# Side-chain chemistry at a minibinder interface with the Shroom4 PDZ domain

A binding site that mixes exposed backbone, aliphatic side chains and charged groups poses a problem of compensation. Covering nonpolar surface is generally favorable, but each polar group stripped of water needs a new partner. The PDZ domain of mouse Shroom4 presented such a site to a 94-residue minibinder. All structures and changes in binding described here were computed, not measured.

Target sequence: YVPVQLQGGAPWGFTLKGGLEHCEPLTVSKIEDGGKAALSQKMRTGDELVNINGTPLYGSRQEALILIKGSFRILKLIVRRRN

Starting binder: SKEAVDRILDLLEVYTAVSPKKLPKETEKASKEVKDAIKKDKKVSKFLDEFDEIDKLLKKKVKAVLKGDDKKAEFYWSIAFGKSLELISLINSQ

Predicted complex (target, then binder):
């Protein structure tokens, strides 16, 4: 597991894809060049998002977006990375 | 119907993922994709007016962001986000 902390509020500079709605893991789709996620150097495309601000995720993209929207200044993520 | 929901989630994600400089172009593109998905699906096409209301609120959010008016941007964002979740629920119940 990889902890990722982003600061400064939205935009966070990443997008998600898949998730329970598609019978797939919820994963990072794109990382915007020069965005907060890219500058952290701790997030990669394909990372599975499993926790937001201490709340465990069960793979719903909609639930993840609700939690991300509720994050004002600090966004704490845990991602699972194979290898 | 899953396509319309996915396009709505894509649109909402623009506001959390994309820099303010790119926001007008990216939101217009994503909004068009939502409208196209709604019109294509006969079970969902009846919700076009409800989406148009959401789109109007999101355009107000973009305008507020570009002016640096954080309070108005958050106000419109909260209403539009809530209405989007309601619309997704309605679509999924079809």

The binder met the target mainly through its first and fourth helices. Each variant was made from, and compared with, the best design at that point, called the incumbent.

## E13Q

Binder E13, in helix 1, lay against target T15, L16 and L65, hydrogen-bonded to the L16 backbone and formed a salt bridge with R61. With glutamine there, the design was predicted to bind more tightly and became the incumbent.

Q13 kept the hydrogen bond and the packing against T15 and L65, while target R61 paired with binder D6 instead. A neutral amide was probably cheaper to bury than a carboxylate.

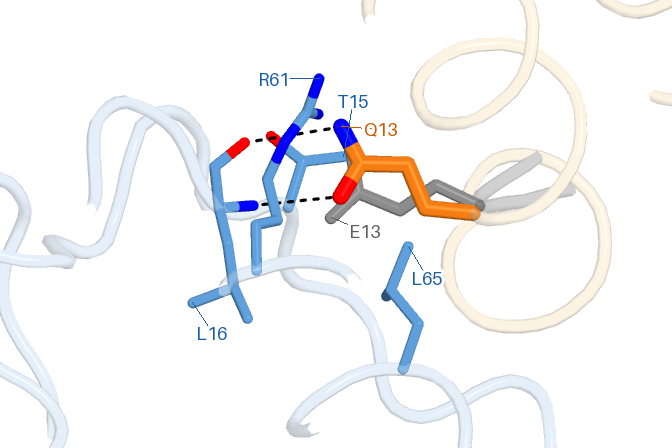
E13Q beside target T15, L16, R61 and L65, with the old side chain gray, the new one orange and target residues blue. Each close-up shows one of several predicted models, with close polar atoms joined by dashes; the discussion ignores those that don't recur across predictions.

## D10I

Binder D10, in helix 1, formed a salt bridge with target R61. Replacing it with isoleucine ranked far worse. No reliable pose emerged, so new contacts could not be assigned, although a hydrocarbon side chain could not have preserved the charge pair.

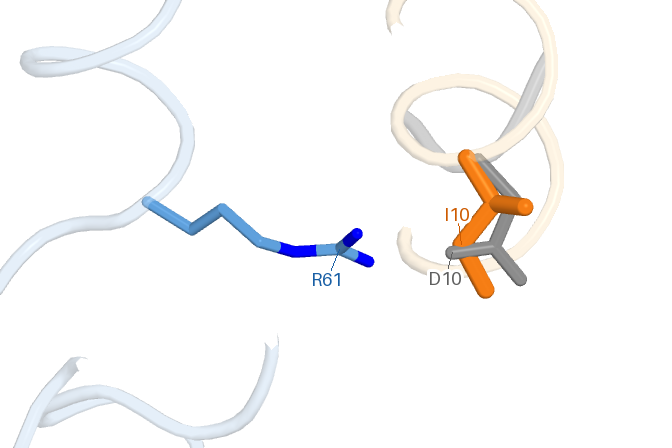
D10I near target R61, with the variant superimposed on the incumbent's pose.

## Q13F/F81M

Binder Q13 hydrogen-bonded to the target's L16 backbone, and F81, in helix 4, rested on target I66 and K69. Substituting phenylalanine and methionine, respectively, was predicted to be very harmful.

F13 touched target T15, L16, R61 and L65 but made no hydrogen bond. Target L65 gained contact with binder M81 and L12 and lost it with L9. Extra packing apparently could not replace the polar bond, though neither edit was tested alone.

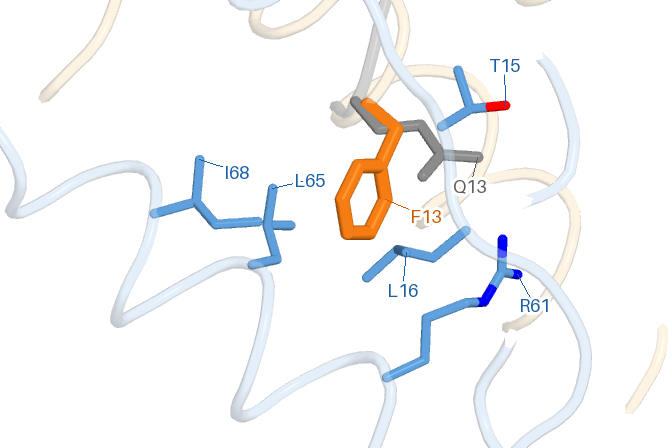
Q13F among target T15, L16, R61, L65 and I68.

## T16M/W77F

Binder T16, in helix 1, touched target I68 and shared a backbone hydrogen bond with W12, while binder W77, in helix 4, lay against target K69. The variant with methionine and phenylalanine ranked better, and both edits joined E13Q in the incumbent.

M16 retained threonine's contacts and also reached target L65 and K69, and F77 stayed against K69. Fuller coverage of the target helix by a long, flexible side chain was a plausible cause, but the contributions were not separated.

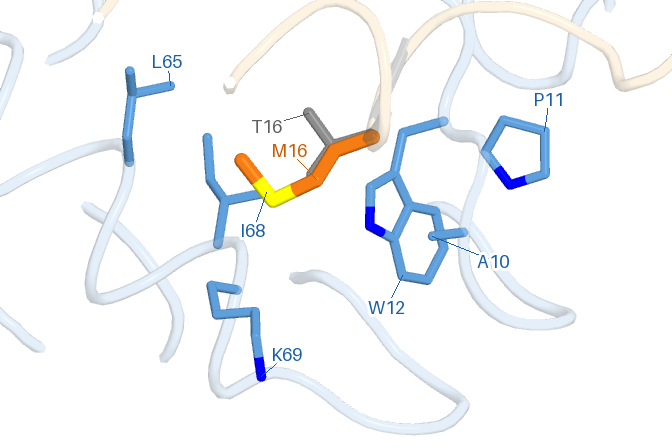
T16M with target A10, P11, W12, L65, I68 and K69.

## S78D/F81Y

In the incumbent's helix 4, S78 hydrogen-bonded to target K69, and F81 covered target I66 and K69. With aspartate and tyrosine in their places, predicted binding was weaker.

D78 formed a salt bridge with K69, and Y81 hydrogen-bonded to the backbone of target L65 and I66. However, the ring no longer packed against I66, and binder L85 lost target Q62. The new polar bonds may not have repaid the lost packing and the cost of shedding water.

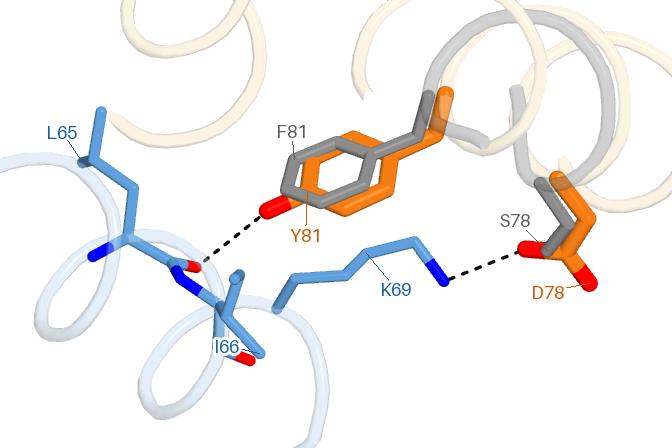
S78D and F81Y beside target L65, I66 and K69.

## A17L/S78D

Binder A17, in helix 1, made a backbone hydrogen bond with target G13. Its change to leucine was paired with aspartate at binder S78, the partner of target K69. The combination ranked worse.

L17 touched target G13, F14, T15 and E32 but lost the backbone bond, perhaps because its bulk held the chains apart. D78 again paired with K69. Both variants containing that salt bridge fell behind, although neither isolated it.

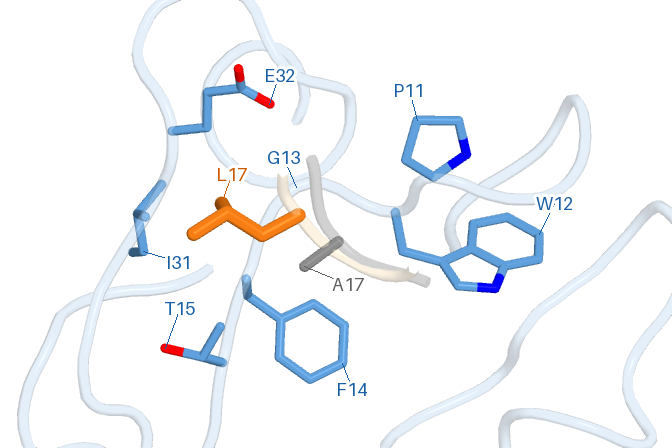
A17L with target P11, W12, G13, F14, T15, I31 and E32.

## D10W

Tryptophan replaced binder D10, the salt-bridge partner of target R61. The variant was predicted to bind far more weakly. W10 lay against target T15 and no longer engaged R61. Together with D10I, this suggested that nonpolar bulk was a poor substitute for the charge pair.

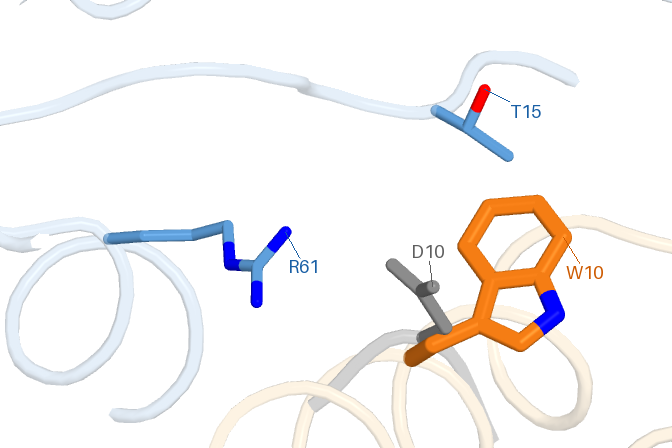
D10W with target T15 and R61.

## Q13N

Binder Q13 sat against target T15 and L65 while bonding to the L16 backbone. Asparagine, which carries the same amide on a chain one methylene shorter, ranked worse. N13 kept the same contacts, so they did not explain the difference. The shorter reach may have strained the hydrogen bond.

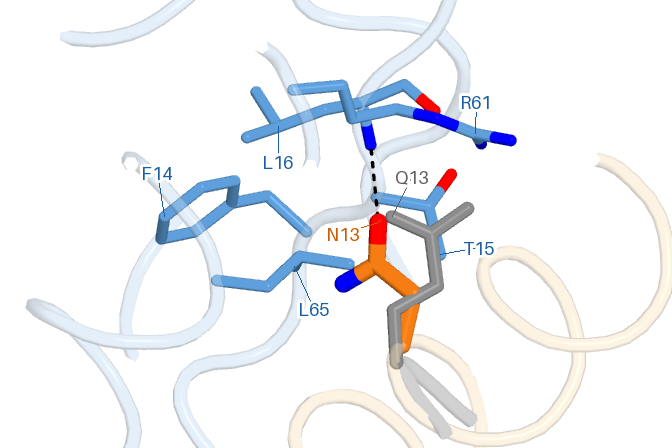
Q13N among target F14, T15, L16, R61 and L65.

## L9I

Binder L9, in helix 1, nestled against R61, Q62 and L65 of the target helix. Exchanging it for its isomer isoleucine was predicted to be harmful. I9 touched the same residues, leaving no evident cause. Branching nearer the backbone might have fitted less well or made the binder helix less favorable.

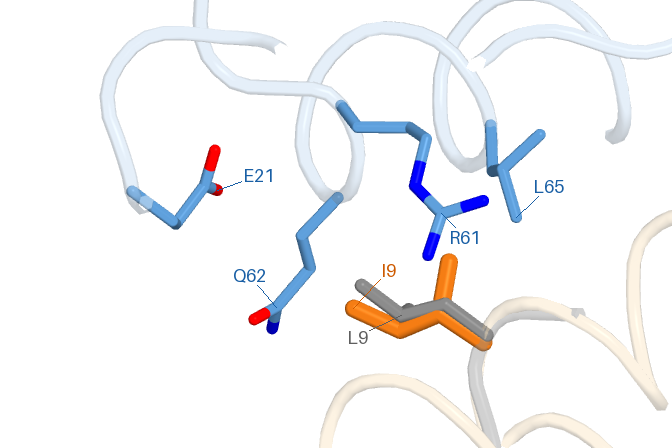
L9I beside target E21, R61, Q62 and L65.

## L9W/K22R

Tryptophan replaced binder L9, which touched target R61, Q62 and L65, and arginine replaced binder K22, which reached from helix 2 to form a salt bridge with target E32. This variant ranked far worse.

The binder shifted, neither new residue held a stable contact, and binder L85 lost target Q62 and I66. The indole was possibly too large for leucine's space, although K22R may have contributed.

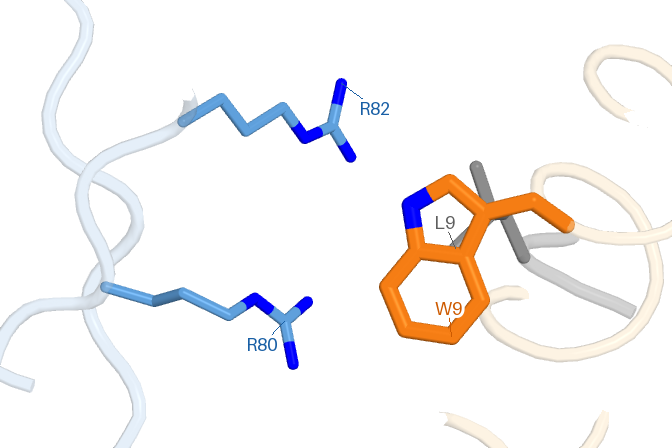
L9W with target R80 and R82, with the earlier binder superimposed on the variant's pose.

## Q13T

Threonine was placed at binder Q13, which contacted target T15, L65 and the L16 backbone. Predicted binding weakened greatly. T13 retained only the contact with T15. Although it is polar, threonine was probably too short to reach either the strand backbone or L65 on the target helix.

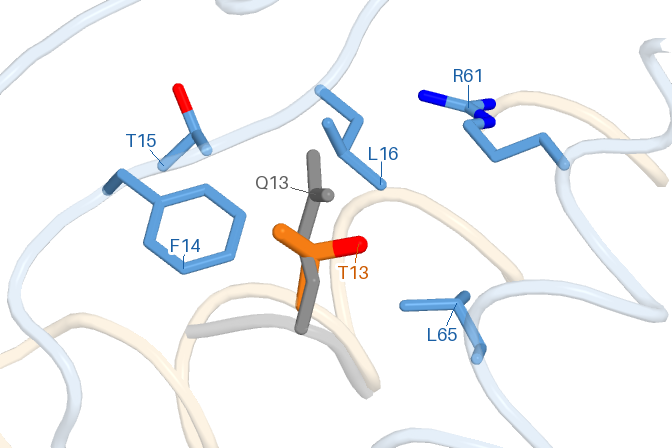
Q13T among target F14, T15, L16, R61 and L65.

## S19A/E86I

Binder S19, in a loop, hydrogen-bonded to target E32 through both backbone and side chain, whereas binder E86, in helix 4, had no consistent partner on the target. Changing them to alanine and isoleucine was predicted to be harmless but no improvement, so the incumbent stayed.

A19 only grazed target P11, and I86 remained unengaged. The serine's bonds may have been worth little in competition with water, unless E86I offset their loss.

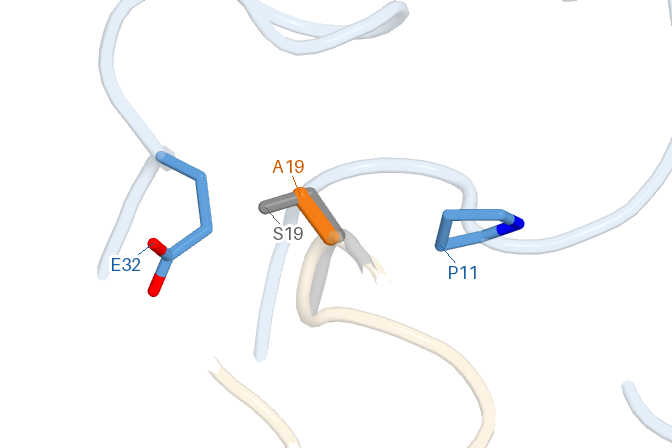
S19A near target P11 and E32.

## M16L/P24E

Binder M16 lay across target L65, I68 and K69, while P24, in the binder's helix 2, made no lasting target contact. The variant with leucine and glutamate ranked about the same and was not carried forward.

L16 kept target I68, K69 and the backbone bond to W12 but lost L65, and E24 found no partner. Another sizeable aliphatic residue thus appeared adequate at binder position 16.

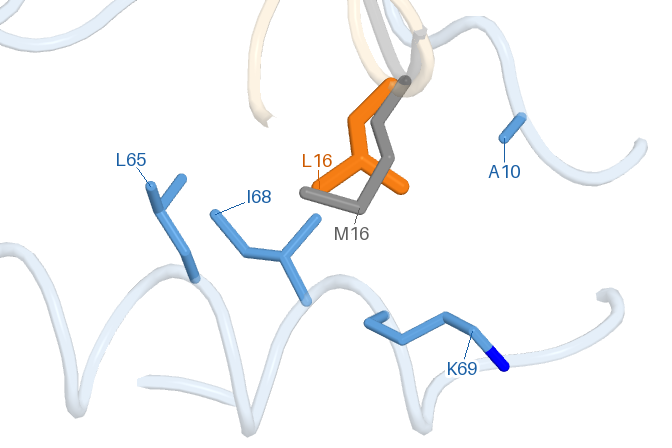
M16L with target A10, L65, I68 and K69.

## M16E/K22S

Binder M16, packed against the target helix, became glutamate, and binder K22, paired with target E32, became serine. The design was predicted to bind more weakly.

E16 held the bond to target W12 and touched I68, but lost L65 and K69, while S22 scarcely reached E32. A charge beside nonpolar surface, the missing salt bridge, or both could have been responsible.

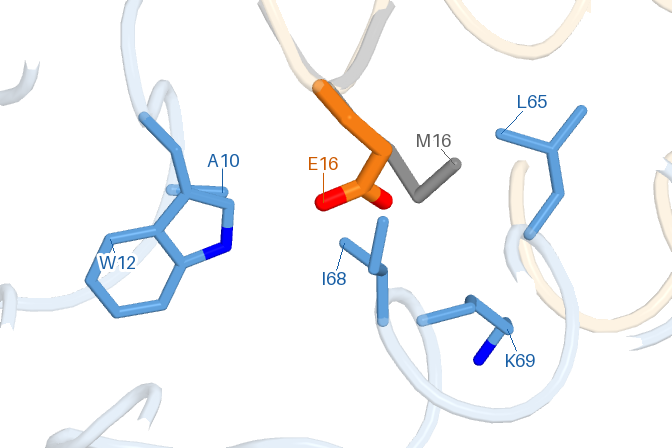
M16E with target A10, W12, L65, I68 and K69.

## Q13V/M16Y

Valine replaced binder Q13, the partner of the target's L16 backbone, and tyrosine replaced binder M16, which covered target L65, I68 and K69. The pair ranked far below the incumbent.

V13 touched target T15 and L65 without the hydrogen bond. Y16 preserved methionine's contacts, but binder S78 lost its bond to K69. The missing amide fitted the earlier results at position 13, though a cost from tyrosine could not be excluded.

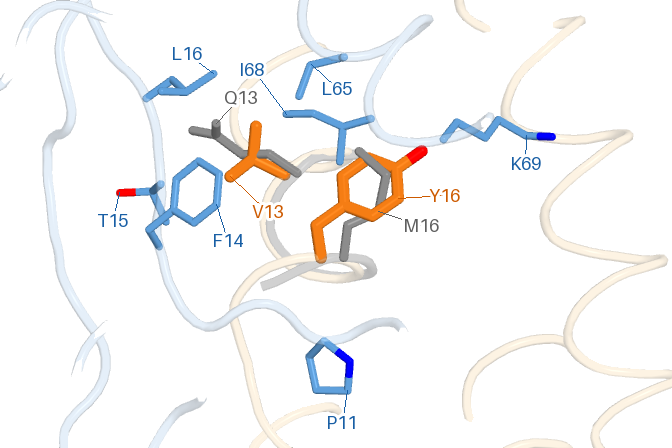
Q13V and M16Y among target P11, F14, T15, L16, L65, I68 and K69.

## D10N/F81L

Binder D10 paired with target R61, and binder F81 rested on target I66 and K69. Converting them to asparagine and leucine was predicted to weaken binding greatly.

N10 offered R61 a hydrogen bond in place of the salt bridge, and L81 touched only K69. Elsewhere, binder L9, M16 and S78 lost target R61, I68 and K69, respectively. Editing both helices seemed to loosen the interface broadly, with neither edit's share resolved.

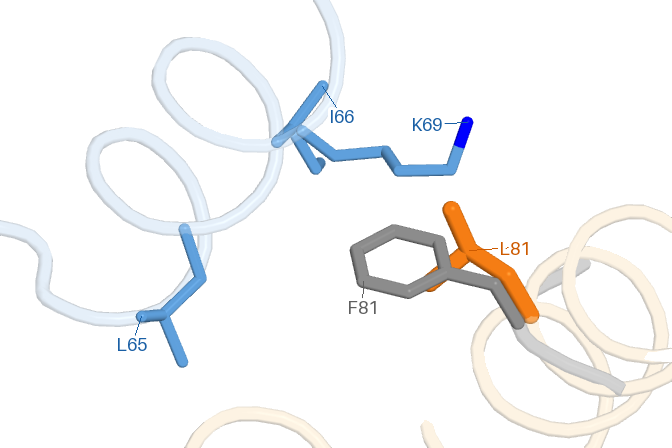
F81L beside target L65, I66 and K69.

## K2N/K42P

Two binder loop lysines were changed: K2, which hydrogen-bonded to the backbone of target E21, to asparagine, and K42, which had no persistent target contact, to proline. The variant ranked better and became the incumbent.

Neither new residue engaged the target steadily, and binder D6 lost its salt bridge with target R61, so the contacts did not explain the gain. Reduced positive charge or a stiffer loop remained untested possibilities.

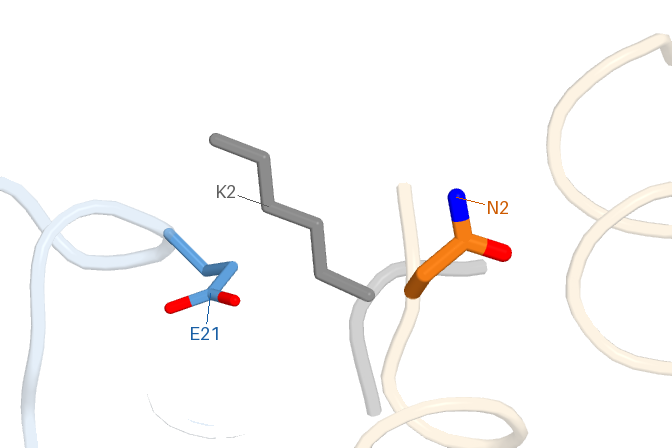
K2N near target E21.

## K2N/E13Q/T16M/K42P/W77F

The best design overall carried these five edits. It ranked far better than the start, and its interface was predicted with confidence.

Final binder: SNEAVDRILDLLQVYMAVSPKKLPKETEKASKEVKDAIKKDPKVSKFLDEFDEIDKLLKKKVKAVLKGDDKKAEFYFSIAFGKSLELISLINSQ

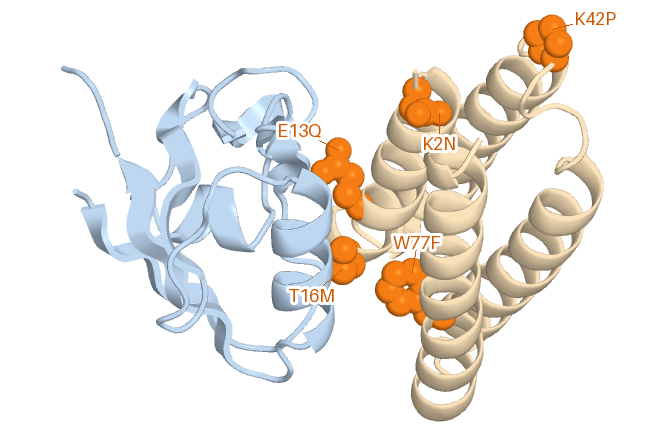
The final complex, with the target pale blue, the binder pale orange and side chains that differ from the start as orange spheres.

The predictions favored an interface centered on binder helix 1, with the clearest evidence at positions 13, 10 and 9. At 13 they favored glutamine, neutral and long enough to bond to the target's L16 backbone while touching T15 and L65. At 10 they favored aspartate, paired with target R61, and at 9 leucine against the target helix.

Support for the other positions came from paired edits or contacts alone. The better designs had methionine or leucine at binder position 16 and a small alanine at 17, with backbone bonds to target W12 and G13. On binder helix 4, F77, F81 and L85 together covered target Q62, I66 and K69, and a neutral S78 bonded to K69. At the edges, binder D6 bonded to target H22 and R61, and binder K22 paired with target E32, whereas S19 appeared dispensable.

The predictions disfavored removing the charge at binder position 10, shortening or charging the side chain at 13, and placing isoleucine at 9. Less certainly, they argued against aromatic bulk at 9 or 13, a larger residue at 17, acids at 16 or 78, and replacing F81. Added contacts were not sufficient in themselves, since several variants that gained them at the expense of existing bonds or packing ranked worse.